# Nanobody design against a Pseudomonadota glutaredoxin family protein

Target, a glutaredoxin family protein (possibly a single domain of it): MLTLLGRDGCHLCEDMRTALSPWADRFQFAVEEVDIAGKPELEARYGWDIPVLLAGEAEICRHFFDPAALQDWVTGQA

Starting nanobody, numbered sequentially rather than by an antibody scheme: QVQLQESGGGLVQAGGSLRLSCAASGRTFIIAATGWFRQAPGKEREFVATVEWRSGRTVYADFVKGRFTLSRDNAKNMVYLQMNSLKPEDTAVYYCGARNFSSDDYSDDFYGYWGQGTQVTVSS

All structures and effects on binding here are a prediction model's estimates, not measured results.

## 1. I30V and G112S

In the model, I30V and G112S appeared to leave the binder far worse at binding the target. In the starting baseline, I30 in CDR1 had grazed target L12, W48 and H63, and G112 in CDR3 had grazed W48. The candidate could not be placed reliably, so neither the shorter side chain at 30 nor the added one at 112 could be singled out.

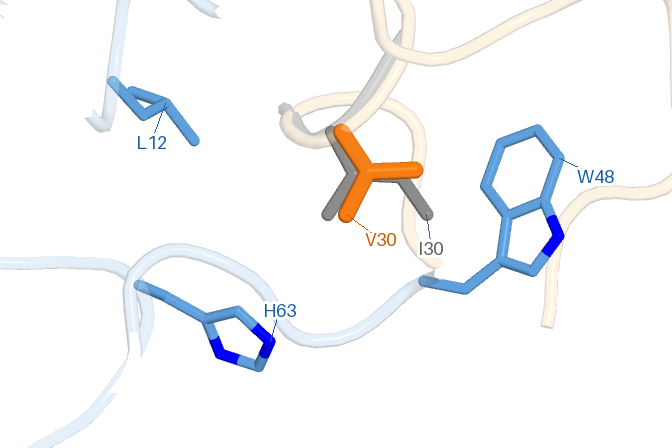
I30V near target L12, W48 and H63, with the old side chain gray, the new one orange and target residues blue. Here and below, any dashes link polar atoms that lie close in one sampled model; the text follows the consensus of the predictions, so the two can differ.

## 2. R54N and A98Y

R54N in CDR2, with A98Y in CDR3, sharply weakened predicted binding. R54 had rested against H11 and formed a salt bridge with D15, both in a target helix, while A98 only brushed target W48. No dependable pose emerged. Asparagine lacks arginine's reach and charge, though the bulky tyrosine may also have interfered.

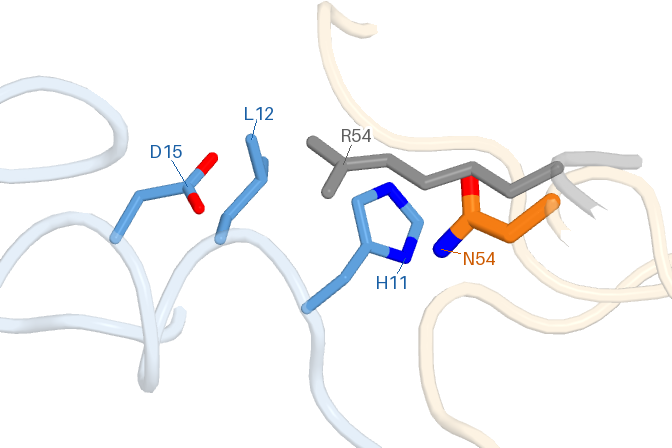
R54N overlaid on the baseline pose, beside target H11, L12 and D15.

## 3. I31L and N100S

I31L and N100S rendered the binder much less potent in the prediction. I31 in CDR1 had scarcely reached target H11, whereas N100 in CDR3 lay against target W48 and hydrogen-bonded to the G47 backbone. The model could not settle on a pose. Serine may be too short to make that bond, but its effect was not separated from the leucine's.

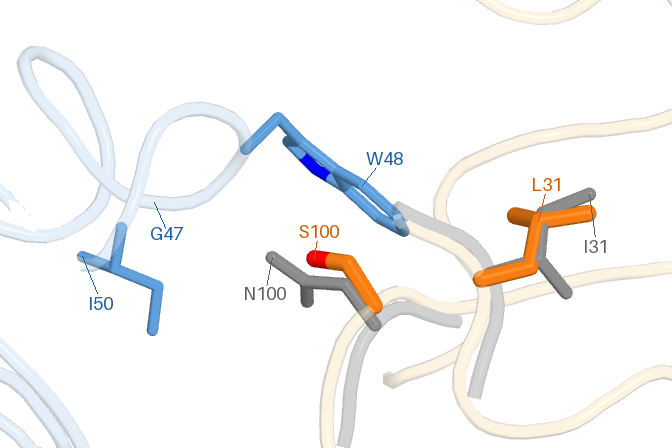
N100S and I31L overlaid on the baseline pose, with target G47, W48 and I50.

## 4. F101Y and Y113I

In a word, the predicted result of F101Y and Y113I, both in CDR3, was better. Y101 lay against target R7 and G9 as the phenylalanine had, and I113 took over the tyrosine's contact with target W48. Binder I30 also came to rest on W48, suggesting a snugger hydrophobic fit around the indole, though neither substitution could be credited alone. This candidate became the baseline.

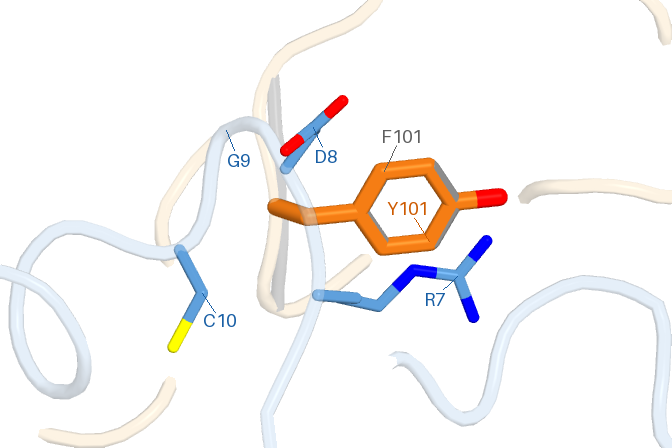
F101Y beside target R7, D8, G9 and C10.

## 5. R27G and G112A

The R27G and G112A changes hurt predicted binding badly. R27 in CDR1 had leaned on target H63 and hydrogen-bonded to it, while glycine made no lasting contact. A112 pressed against target W48, which G112 had only skimmed. Losing the arginine, and perhaps loosening CDR1, probably outweighed that added contact, although alanine may have carried its own cost.

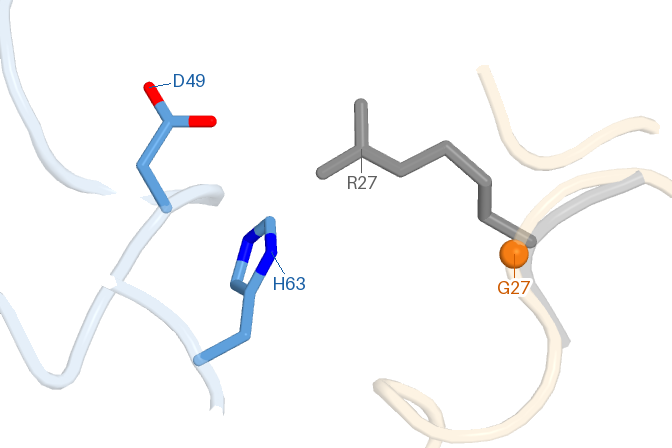
R27G near target D49 and H63.

## 6. R54S and I113Y

In the model, R54S and I113Y appeared to leave the binder a much poorer partner for the target. Serine removed the side chain that had engaged target H11 and D15, and tyrosine replaced the isoleucine against target W48. No reliable pose remained. Since the starting design had held a pose with Y113, R54S was the likelier cause.

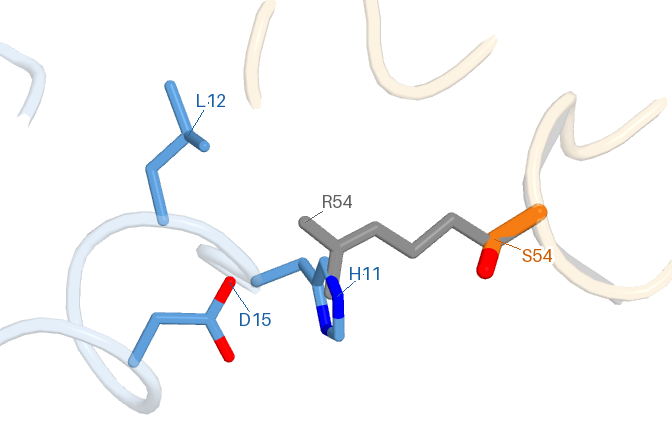
R54S beside target H11, L12 and D15.

## 7. G112K and I113L

G112K and I113L, neighbors in CDR3, weakened predicted binding. K112 lay against target W48 more fully than glycine had, and L113 kept the isoleucine's contact with the same residue. These contacts did not explain the decline. The loop may depend on glycine's backbone freedom or on isoleucine's particular branching.

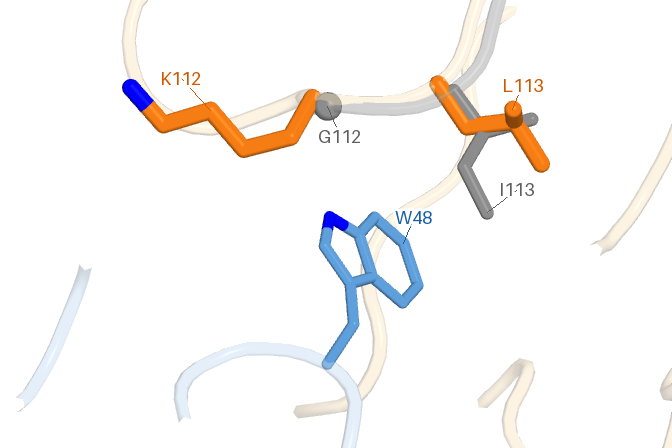
I113L and G112K around target W48.

## 8. I30V and Y101P

I30V and Y101P rendered the binder far less potent in the model. In the baseline, I30 rested on target W48 and Y101 on target R7 and G9, but the candidate had no trustworthy pose. Valine shortens one hydrophobic contact, while proline removes an aromatic ring and constrains the CDR3 backbone. Either could have been responsible.

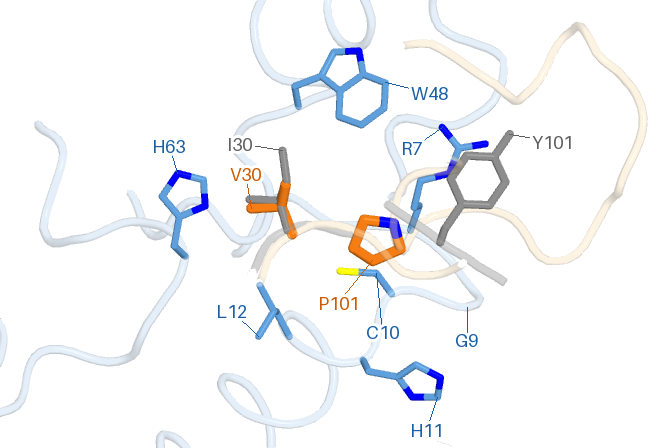
Y101P and I30V overlaid on the baseline pose, with target R7, G9, L12, W48 and H63 among the residues drawn.

## 9. F29H and Y101V

The prediction for F29H and Y101V could be summed up as much worse. F29 in CDR1 had nestled against target H63 and F64, and Y101 against the target's R7 and G9. The model found no convincing placement. Histidine is more polar than phenylalanine and valine lacks tyrosine's flat face, so both patches plausibly suffered.

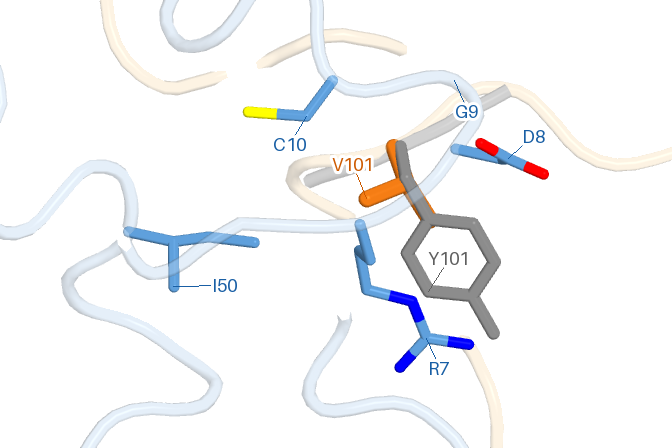
Y101V near target R7, D8, G9, C10 and I50.

## 10. R54K and A98T

The R54K and A98T changes hurt predicted binding. K54 still lay against target H11 but lost the salt bridge to D15, while T98 brushed target W48 just as alanine had. Positive charge alone therefore seemed insufficient at 54. Arginine's longer reach and broad guanidinium group probably suit this carboxylate better.

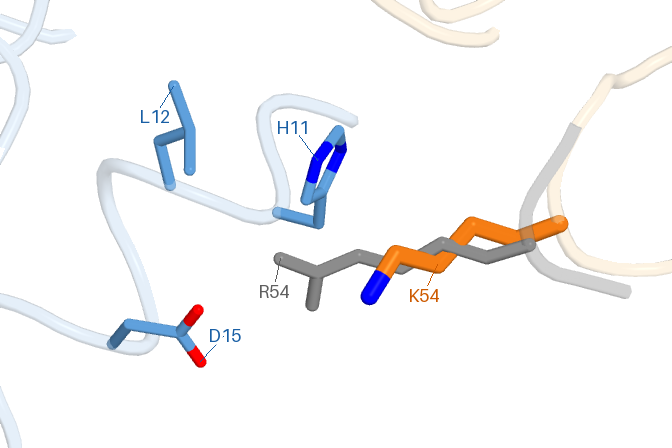
R54K beside target H11, L12 and D15.

## 11. F29Y and Y101R

In the model, F29Y and Y101R appeared to leave binding far weaker. The baseline's contacts, from F29 to target H63 and F64 and from Y101 to target R7 and G9, gave way to an uncertain pose. An arginine at 101 could be repelled by target R7, and a hydroxyl at 29 might fit poorly against F64.

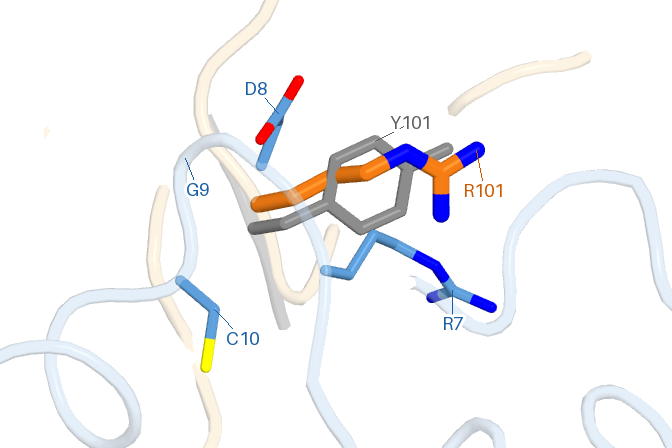
Y101R beside target R7, D8, G9 and C10.

## 12. F29I and R54E

F29I and R54E greatly weakened predicted binding, and the candidate could not be positioned with confidence. Isoleucine removed the ring that had met target H63 and F64. Glutamate put a negative charge where arginine had paired with target D15, making repulsion a likely contributor.

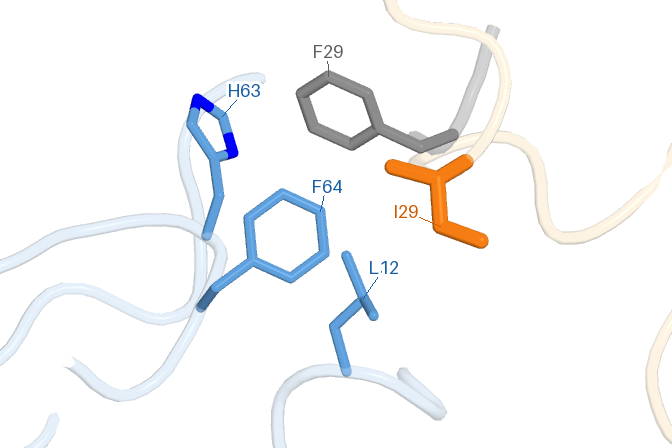
F29I near target L12, H63 and F64.

## 13. R54S and Y101L

R54S and Y101L rendered the binder much less potent by prediction. Again no credible pose formed. Serine cannot replace the salt bridge to target D15, and leucine offers target R7 and G9 no flat ring. Because R54S had already accompanied a large loss in candidate 6, this result said little about leucine itself.

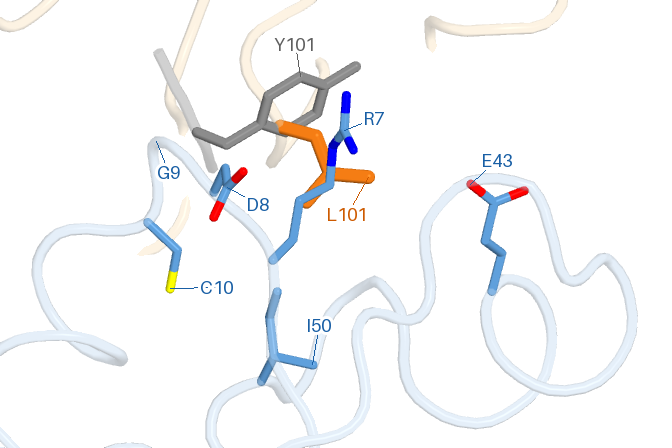
Y101L with target R7, D8, G9, C10, E43 and I50.

## 14. R27H and F29L

If one word summed up the prediction for R27H and F29L in CDR1, it was worse. H27 made no steady contact where arginine had bonded to target H63, and L29 kept target F64 but lost H63. Binder I30 picked up contacts with target L12 and H63, apparently without making up the deficit. The smaller side chains seemed to cover H63 less well.

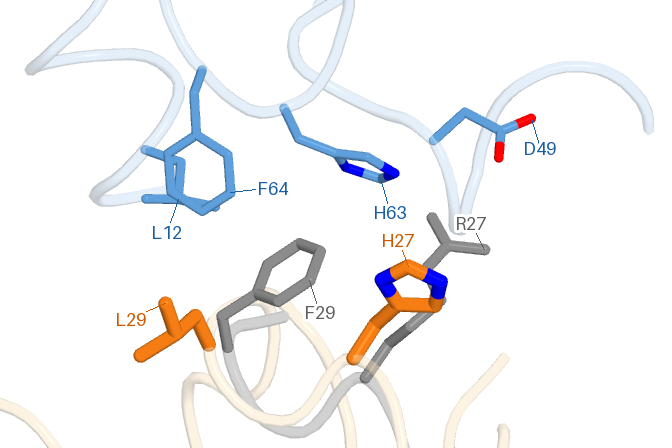
F29L and R27H near target L12, D49, H63 and F64.

## 15. S102L and F110L

The S102L and F110L changes in CDR3 helped predicted binding. L102 kept the serine's backbone-to-backbone hydrogen bond with target G9 and added side-chain contact with G9 and H11. Position 110 had no persistent target contact before or after. Leucine's nonpolar surface at 102 was the more visible explanation, though an indirect effect of L110 remained possible. Both were carried into the new baseline.

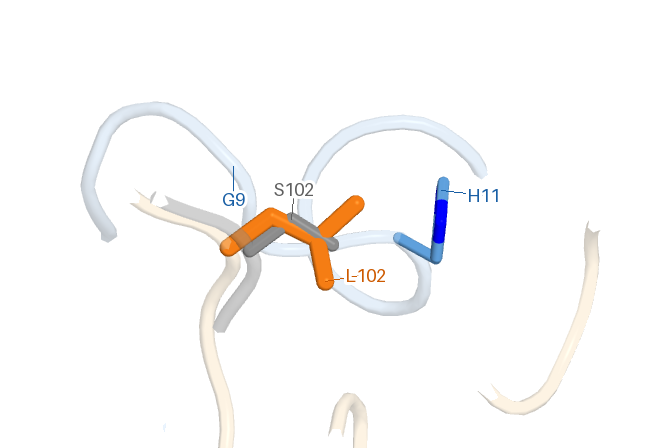
S102L beside target G9 and H11.

## 16. L102F and G112S

In the model, L102F and G112S appeared to leave the binder worse at binding. F102 retained the backbone bond to target G9 but lost leucine's fit against G9 and H11. S112 hydrogen-bonded to target W48, which glycine had only grazed, while binder R27 lost a salt bridge that the baseline made with target D49. A rigid ring may fit less readily at 102 than leucine.

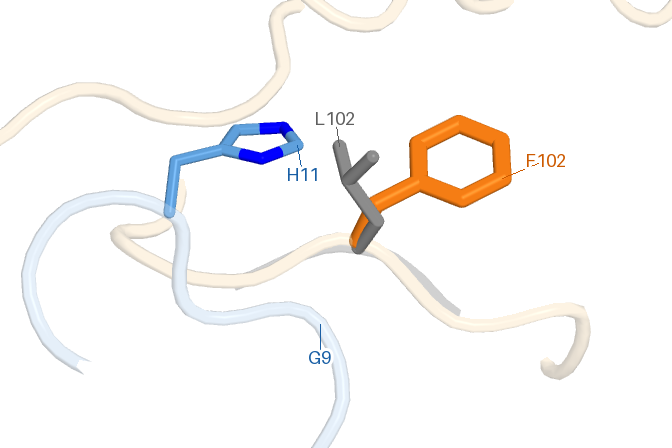
L102F beside target G9 and H11.

## 17. I30G and L102W

I30G in CDR1, with L102W in CDR3, weakened predicted binding. G30 merely skimmed target L12 and W48, where isoleucine had sat firmly against W48. Like phenylalanine, W102 kept the backbone bond to target G9 without the side-chain contact with G9 and H11. A new hydrogen bond from binder E52 to target H11 apparently did not offset these losses.

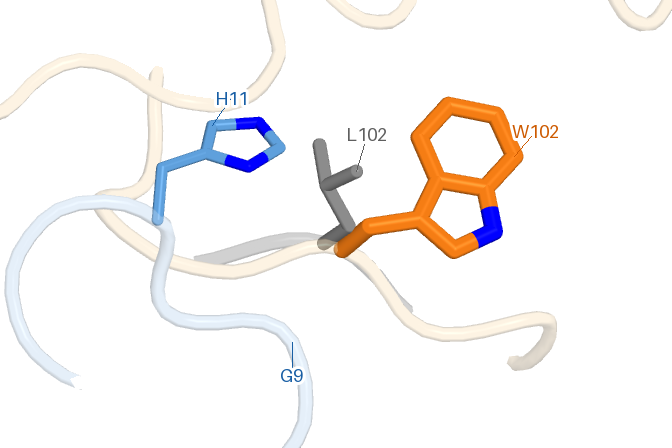
L102W beside target G9 and H11.

## 18. R54H and N100R

R54H and N100R rendered the binder far less potent in the prediction, leaving no dependable pose. Histidine is shorter than arginine and mostly neutral, a poor replacement in the salt bridge to target D15. Arginine at 100 may have been too long for the spot where asparagine met target W48 and the G47 backbone.

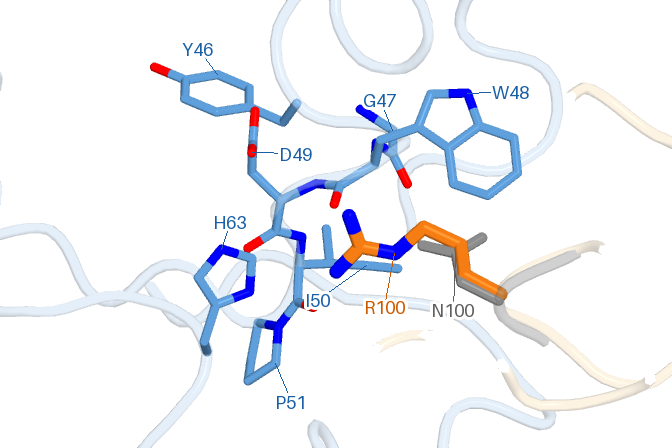
R54H's companion N100R overlaid on the baseline pose, with target G47, W48, D49 and H63 among the residues drawn.

## The best design and what the predictions favored

Candidate 15 was the best overall, carrying F101Y, S102L, F110L and Y113I. Its predicted binding was far better than that of the starting design, with a moderately confident interface.

Final sequence: QVQLQESGGGLVQAGGSLRLSCAASGRTFIIAATGWFRQAPGKEREFVATVEWRSGRTVYADFVKGRFTLSRDNAKNMVYLQMNSLKPEDTAVYYCGARNYLSDDYSDDLYGIWGQGTQVTVSS

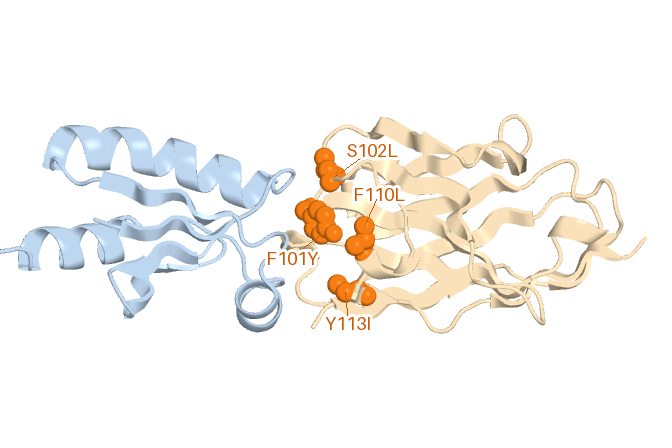
The final complex, with the target pale blue, the binder pale orange and side chains that differ from the start as orange spheres.

Substitutions always came in pairs, so preferences at individual positions are inferences. At the target helix, the predictions favored binder R54, lying along H11 and pairing with D15. Every candidate that replaced it fell back, and only the lysine one kept a pose.

At the target's R7 to H11 stretch, they favored an aromatic residue at binder 101, with the final tyrosine resting on R7. At 102 they favored leucine, whose backbone bonded to G9 while its side chain covered G9 and H11.

Around target W48, they favored isoleucines at binder 30 and 113, plus N100, which also bonded to the G47 backbone. Glycine was preferred at 112, even though larger residues made more contact. Near target H63, they favored binder F29, which also met F64, and R27, which hydrogen-bonded to H63 and formed a salt bridge with D49.

The predictions argued against replacing either arginine or F29, shrinking I30, changing N100, removing the ring at 101, putting an aromatic ring at 102, or adding a side chain at 112.